# Substitutions in a minibinder against the DUF2059 domain-containing protein of Neolewinella

Target sequence: MKHIILPLLFLSFLSLNAQDTKPQSDSDLDAKITELLKLSGAEAQFSTIIDQMLDMQKMNPLYSDALSKDFWDEFTKEVHQTGYKSLLPDMIQLYKEHFTEEELDHQIAYMSNPLTQKIVAKQPALMQASMSVGAEWGQEIAAKITDKLQQALEERN

Starting binder sequence: NLEVFLKLKAVYNELQKALEKIVRDYKKNGGDGDKDEFEKKVKKELFKAAAAAFFIVFNASMSSLQ

Co-folded model of the target and the binder:
Amino acid sequence: MKHIILPLLFLSFLSLNAQDTKPQSDSDLDAKITELLKLSGAEAQFSTIIDQMLDMQKMNPLYSDALSKDFWDEFTKEVHQTGYKSLLPDMIQLYKEHFTEEELDHQIAYMSNPLTQKIVAKQPALMQASMSVGAEWGQEIAAKITDKLQQALEERN
Amino acid sequence: NLEVFLKLKAVYNELQKALEKIVRDYKKNGGDGDKDEFEKKVKKELFKAAAAAFFIVFNASMSSLQ
């Protein structure tokens, strides 16, 4: 008797706490996230990254006899036409899981500032320059290691 | 910025491992297997790596703007 009564009281308590939550409109959040991503230059950054990756992979000798120029041309065209669109639902879902509407509104307001937009427009070039600096630094370190090894070998002789 | 570089390096290393396996498996069959399936597997791995790299770079860009 007591064990049956206890579960019923628990269910009544849960009903009282849960009934008046306002559901956020999914289409409203989707539109806000889409606008935020647009203001943030997401599609342009995706296009830059995919172009850089494809350029690196086209020259990889692993594929030189297995994948034709037509393969790479076709894939490049497909990715530029539909790649970001196919990713957008996953980005929208990710943002819905991590941000409230109030936080999204704040981000949209911040990103809508004209000075912020000038900075956003610089992001692809800055990313590309930063990657080049990192690659040059890695080459300089490798060269210094090679010189030290060569010097050590010469000193033994 | 070092964290972003290391994450990108990991993405490209995983891409390379996946592509090596796909190419090795295709060539083991004498290259006469399902060429369309081979190309589909390569496209899938390329797109997956591009998406991962994009999320890493885009998140870093959004963080730097705040």
């Amino acid at each position: 008797m007591k064990h049956i009564i206890l579960p019923l009281l628990f269910l009544s308590f849960l009903s009282l706490n849960a009934q008046d939550t306002k559901p956020q409109s999914d289409s409203d959040l989707d539109a806000k996230i889409t606008e935020l991503l647009k203001l943030s230059g997401a599609e342009a950054q995706f296009s830059t990254i995919i172009d850089q990756m494809l350029d690196m992979q086209k020259m990889n000798p692993l594929y030189s006899d297995a994948l034709s120029k037509d393969f790479w041309d076709e894939f490049t065209k497909e990715v530029h036409q539909t790649g970001y669109k196919s990713l957008l639902p996953d980005m929208i879902q990710l943002y819905k899981e991590h941000f409230t509407e109030e936080e999204l509104d704040h981000q949209i307001a911040y990103m809508s500032n004209p000075l912020t937009q000038k900075i956003v427009a610089k992001q692809p070039a800055l990313m590309q320059a930063s990657m080049s600096v990192g690659a040059e630094w890695g080459q300089e370190i490798a060269a210094k290691i090679t010189d030290k090894l060569q010097q050590a070998l010469e000193e033994r002789n | 910025n070092l964290e972003v570089f290391l994450k990108l390096k990991a993405v490209y290393n995983e891409l390379q491992k996946a592509l090596e396996k796909i190419v090795r498996d295709y060539k083991k069959n004498g290259g006469d297997g399902d060429k369309d399936e081979f190309e589909k597997k390569v496209k899938k791995e390329l797109f997956k790596a591009a998406a991962a790299a994009f999320f890493i770079v885009f998140n870093a860009s959004m963080s730097s703007l705040q």

All structures and binding effects described here are computed, and none is measured.

## F38W, F47Y, F58H and S61E

Compared with the starting design, the variant carrying F to W at position 38, F to Y at 47, F to H at 58 and S to E at 61 shows essentially unchanged predicted affinity. H58 trades packing against target L37, S40 and A42 for a hydrogen bond to target Y95, while E61 loses the hydrogen bonds to target Q45 and Q123. Gains and losses may cancel. The starting sequence remains the working design.

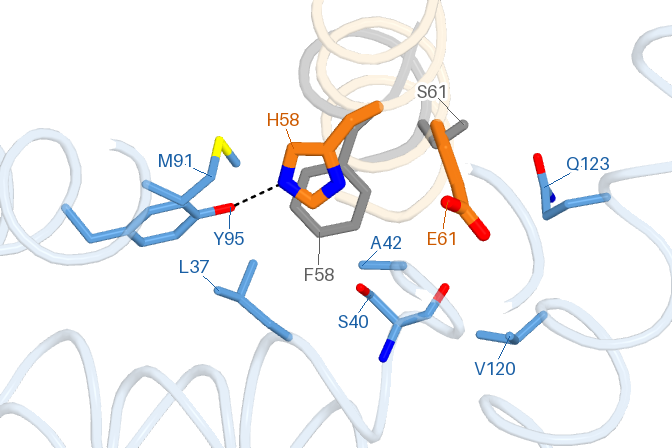
F58H and S61E near target Y95 and Q123, with old side chains gray, new ones orange and target residues blue. Only one of the repeated predictions is pictured each time, with dashes for its possible hydrogen bonds; the description keeps to bonds found in a majority of the models.

## L19Y, K43Y, F47N and F58M

With L to Y at position 19, K to Y at 43, F to N at 47 and F to M at 58, the binder is expected to fall far below the working design. Y43 cannot keep lysine's salt bridges to target E74 and E78, and M58 loses target L37 and S40. These losses apparently outweigh a new hydrogen bond from Y19 to the backbone of target L62.

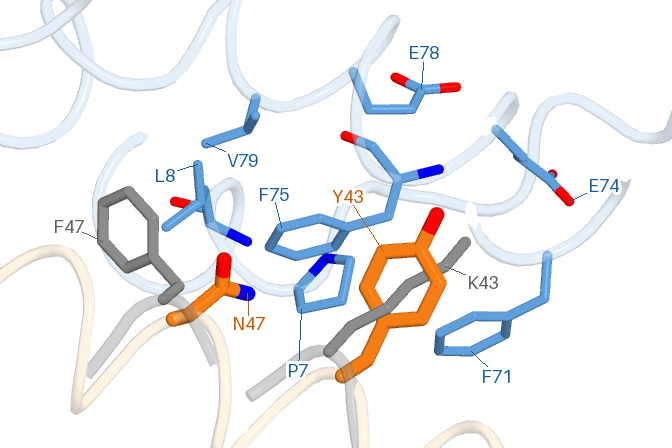
K43Y and F47N near target E74, F75 and E78.

## A49E and F54L

For A to E at position 49 with F to L at 54, the prediction is a loss of affinity. E49 rests against target M53, while L54 gains target Y84 but loses A42 and L87. Leucine may fill this largely hydrophobic pocket less well than a phenyl ring.

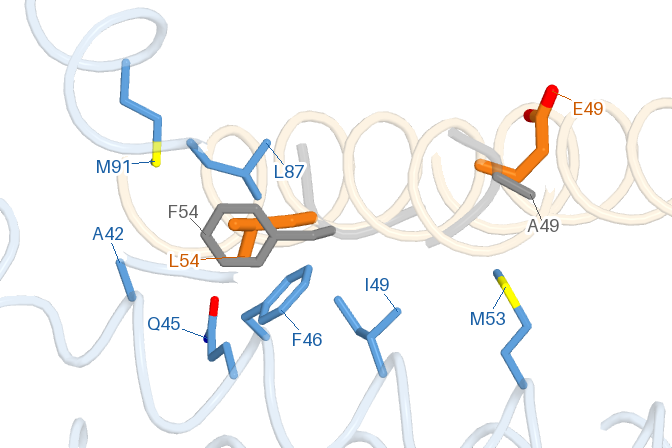
F54L and A49E near target A42, M53 and L87.

## Q16R, E39D, F58E and L65Q

For Q to R at position 16, E to D at 39, F to E at 58 and L to Q at 65, the computed verdict is unfavorable. R16 loses the hydrogen bond to target N60, E58 retains only target M91, and Q65 releases target Y110, M111 and I119. Lost hydrophobic packing plausibly contributes.

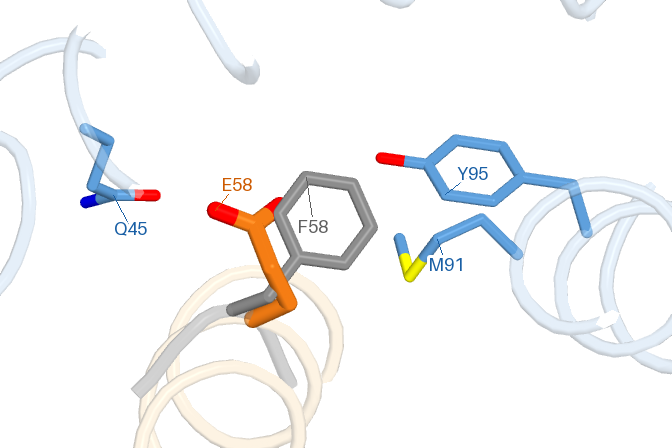
F58E near target Q45, M91 and Y95, with the old binder overlaid on the new pose.

## Y12F and K43L

Relative to the working design, the binder carrying Y to F at position 12 and K to L at 43 loses predicted affinity. F12 still meets target M53. L43 keeps target F71 and F75 but cannot pair with E74 and E78, suggesting that the charge matters.

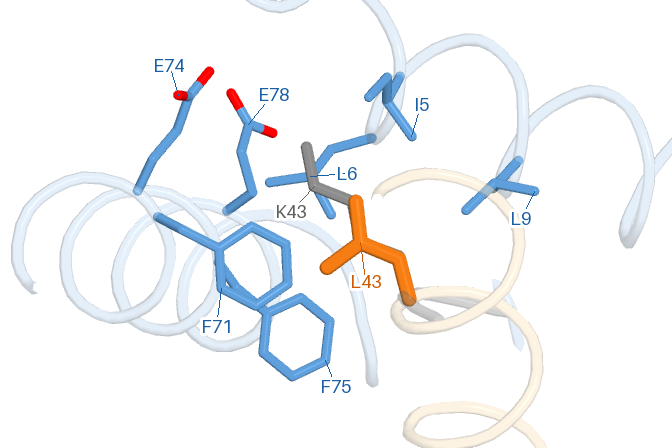
K43L near target F71, E74, F75 and E78.

## F38K and F54A

With F to K at position 38 and F to A at 54, the binder is predicted to underperform the working design. K38 only grazes target A66 and loses L67. A54 reaches just F46 and I49 in the target pocket, probably leaving it underfilled.

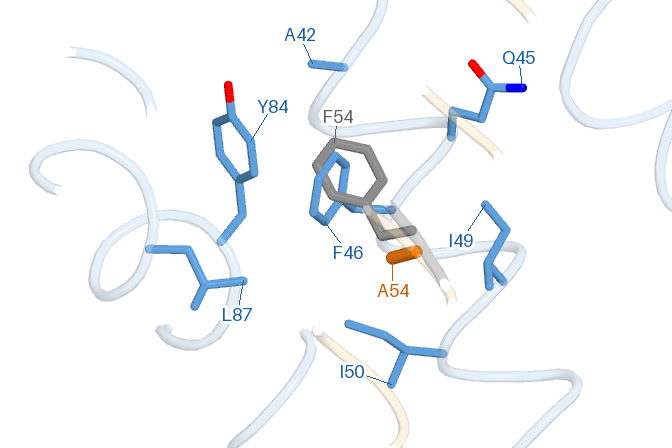
F54A near target A42, F46, I49 and L87.

## V4T, Y12L, F54H and F55L

This variant combines V to T at position 4, Y to L at 12, F to H at 54 and F to L at 55, and predicted affinity falls. T4 stays off the interface, L12 keeps target M53, and L55 loosens from target M91 and L94. H54 loses target F46, I49 and L87, suggesting that a polar ring suits these neighbors poorly.

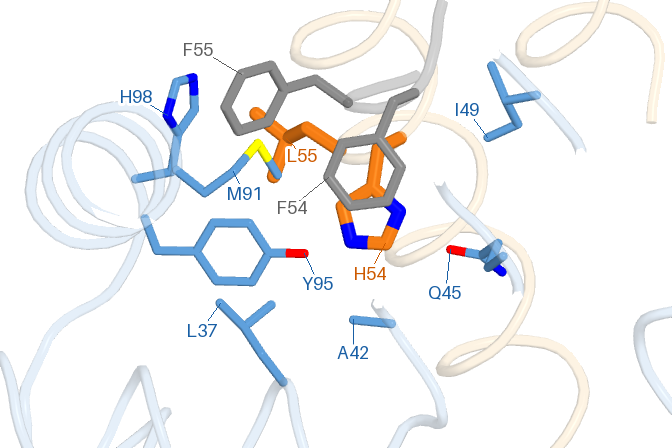
F54H and F55L near target A42, I49 and M91.

## F38W and K43H

For F to W at position 38 with K to H at 43, the modelled effect on binding is unfavorable. W38 preserves the packing against target A66 and L67. The likelier cause is H43, shorter than lysine and mostly uncharged, which forfeits the salt bridges to target E74 and E78.

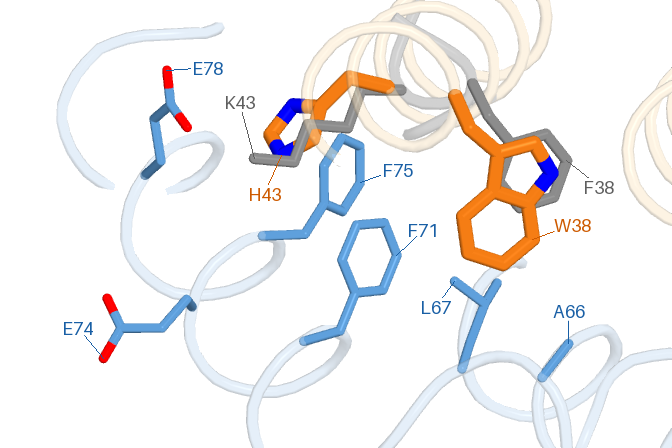
K43H and F38W near target A66, L67, E74 and E78.

## N13P and F55L

Compared with the working design, the binder carrying N to P at position 13 and F to L at 55 shows little change in predicted affinity. Position 13 has no lasting target contact, and proline's tendency to disrupt helices brings no evident penalty. L55 keeps target M91 and exchanges L94 for L11, so a ring seems dispensable here.

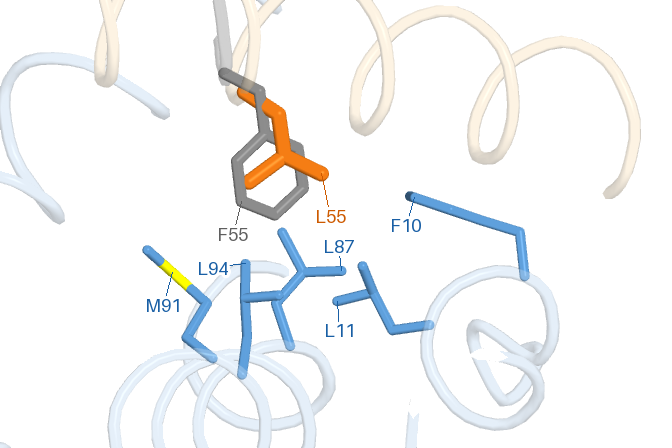
F55L near target L11, M91 and L94.

## L15V and E20A

With L to V at position 15 and E to A at 20, the binder is expected to track the working design closely. V15 largely withdraws from target M53 and Q57, and A20 from target L62. These contacts may be minor, or offset by new packing elsewhere.

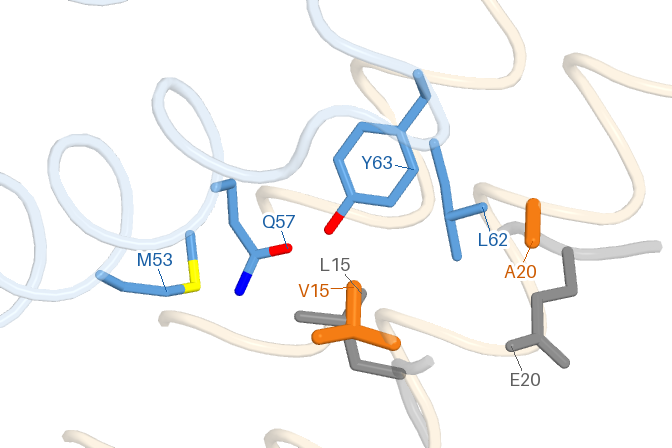
L15V and E20A near target M53, Q57, L62 and Y63.

## Y12F, K43L, L46V and A49L

For Y to F at position 12, K to L at 43, L to V at 46 and A to L at 49, the prediction is a large loss of affinity. The salt bridges at position 43 disappear again, and V46 keeps target F75 but loses M53, Q57 and W72. The first two substitutions cost less on their own, and position 49 still only brushes target M53, so the shorter V46 probably deepens the loss.

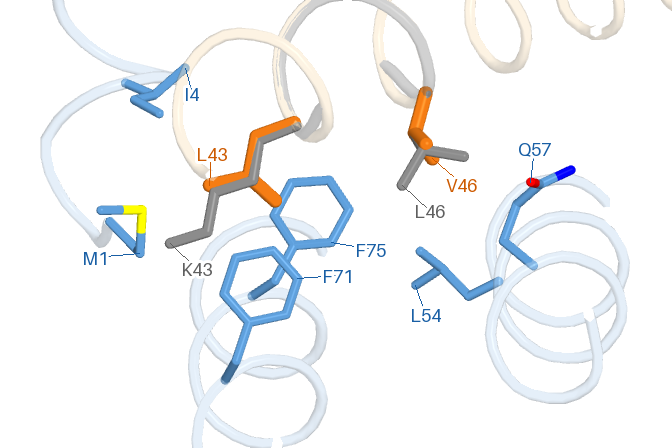
K43L and L46V near target Q57, F71 and F75, with the old binder overlaid on the new pose.

## E39Y and S61G

For E to Y at position 39 with S to G at 61, the computed verdict is neutral. Y39 adds packing against target L67, perhaps offsetting the hydrogen bonds to target Q45 and Q123 that G61 gives up. Binder K43 loses target E74 but still pairs with E78.

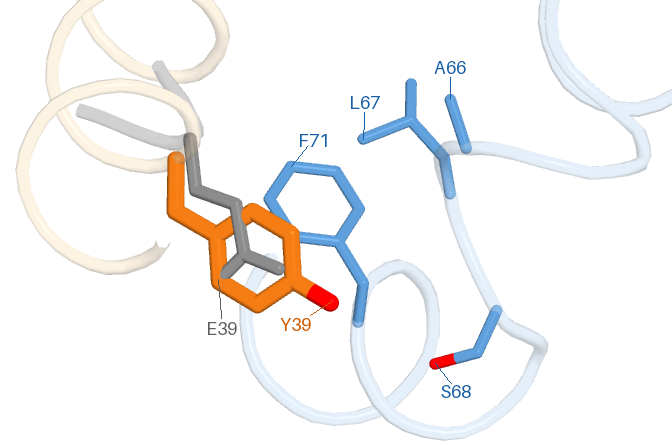
E39Y near target L67 and F71.

## L46Y, F58M, S64T and Q66F

Against the working design, the binder carrying L to Y at position 46, F to M at 58, S to T at 64 and Q to F at 66 shows a large drop in predicted affinity. Y46 keeps leucine's partners and adds target L54, but binder L15 loses target M53 and Q57, possibly through crowding. M58 retains only target A42, while F66 gains packing around target Y110. The contacts do not fully explain so large a drop.

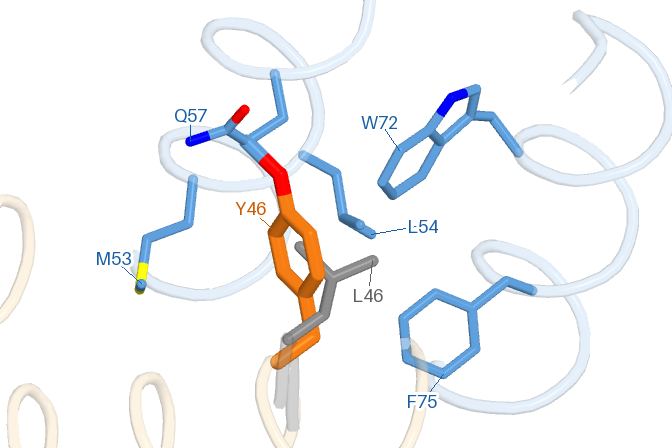
L46Y near target M53, L54, Q57 and W72.

## F58H and S61N

With F to H at position 58 and S to N at 61, the binder is predicted to outbind the working design. H58 again gives up some packing, keeps target M91 and hydrogen-bonds to target Y95. N61 loses target Q45 but both bonds to and lies against Q123. The earlier, neutral H58 variant lacked that bond, so the benefit may depend on having both polar contacts. This variant becomes the working design.

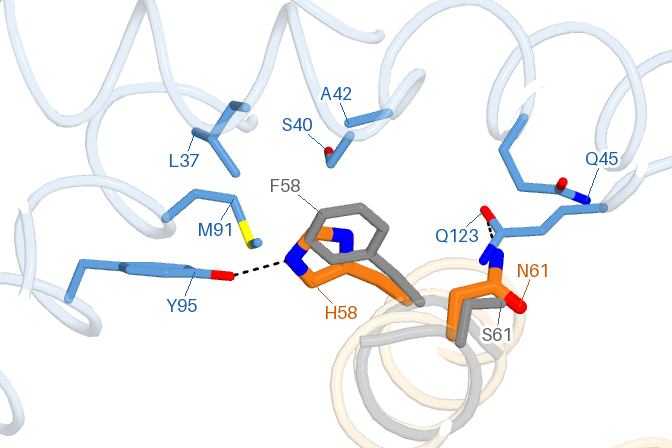
F58H and S61N near target M91, Y95 and Q123.

## Y12L, E20D, A50I and F55L

This variant adds Y to L at position 12, E to D at 20, A to I at 50 and F to L at 55, and predicted affinity rises. Binder I50 keeps alanine's contacts with target I50 and M53 and extends to F46 and L54. L55 reaches target M91, which F55 no longer held, while L12 and D20 lose some contact. Fuller hydrophobic packing is the likely reason, although no substitution is isolated. All four carry forward into the working design.

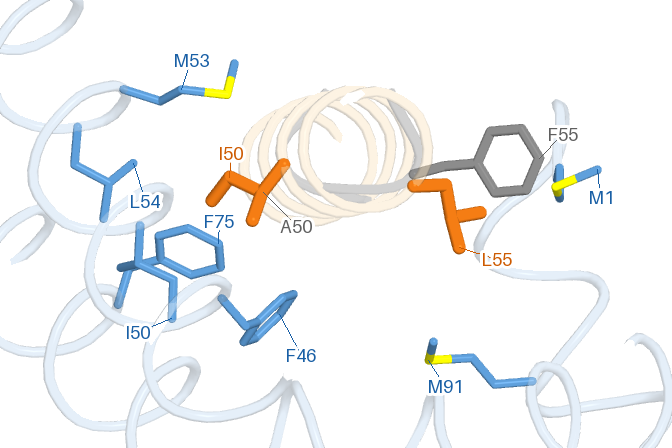
A50I and F55L near target F46, I50, L54 and M91.

## Q16R and E39L

For Q to R at position 16 with E to L at 39, the modelled effect on binding is neutral. R16 loses hydrogen bonds to target N60 and Y63, but binder D20 gains one to Y63, which may compensate. L39 meets target F71 much as glutamate does.

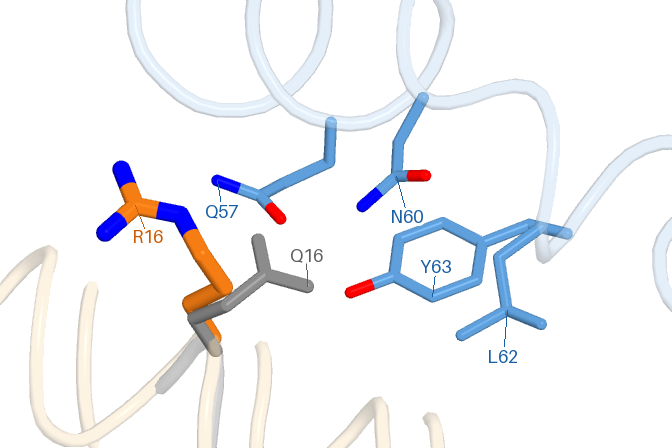
Q16R near target N60 and Y63.

## D32K and S64A

Compared with the working design, the binder carrying D to K at position 32 and S to A at 64 shows about the same predicted affinity. Loop position 32 has no stable target contact in either form, and A64 gives up only a glancing touch on target Q123.

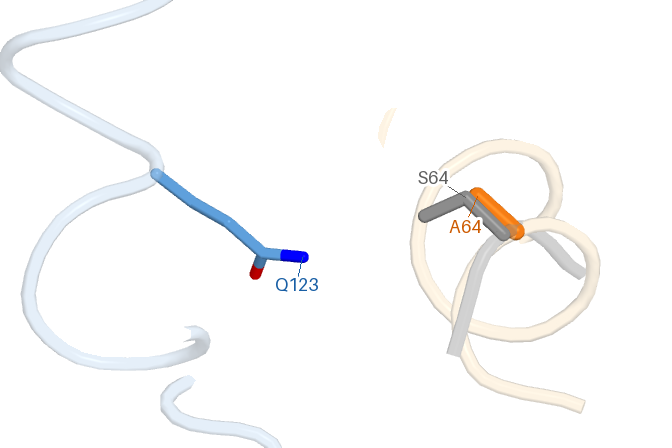
S64A near target Q123.

## The final design and what the target favors

The best design by prediction carries Y to L at position 12, E to D at 20, A to I at 50, F to L at 55, F to H at 58 and S to N at 61.

Final binder sequence: NLEVFLKLKAVLNELQKALDKIVRDYKKNGGDGDKDEFEKKVKKELFKAIAAAFLIVHNANMSSLQ

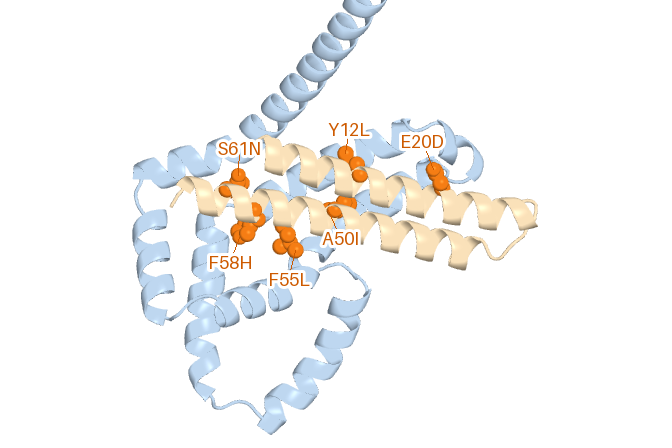
The final complex, with the target pale blue, the binder pale orange and substituted side chains as orange spheres.

The predictions favor a hydrophobic center on the binder's second helix: L46 against target W72 and F75, I50 reaching target F46 and L54, and F54 filling the pocket around target A42, I49 and M91. Leucine suffices at position 55.

On either side, they favor specific polar partners. Binder K43 pairs with target E74 and E78, while binder H58 and N61, introduced together, hydrogen-bond to target Y95 and Q123. Binder positions 13, 15, 20, 32, 39 and 64 appear more tolerant.

The predictions argue against removing the positive charge at binder position 43, placing valine or tyrosine at 46, putting a smaller or polar residue at 54, or using methionine or glutamate at 58. Every such variant fares worse, although each also carries other substitutions, so the individual preferences remain inferences.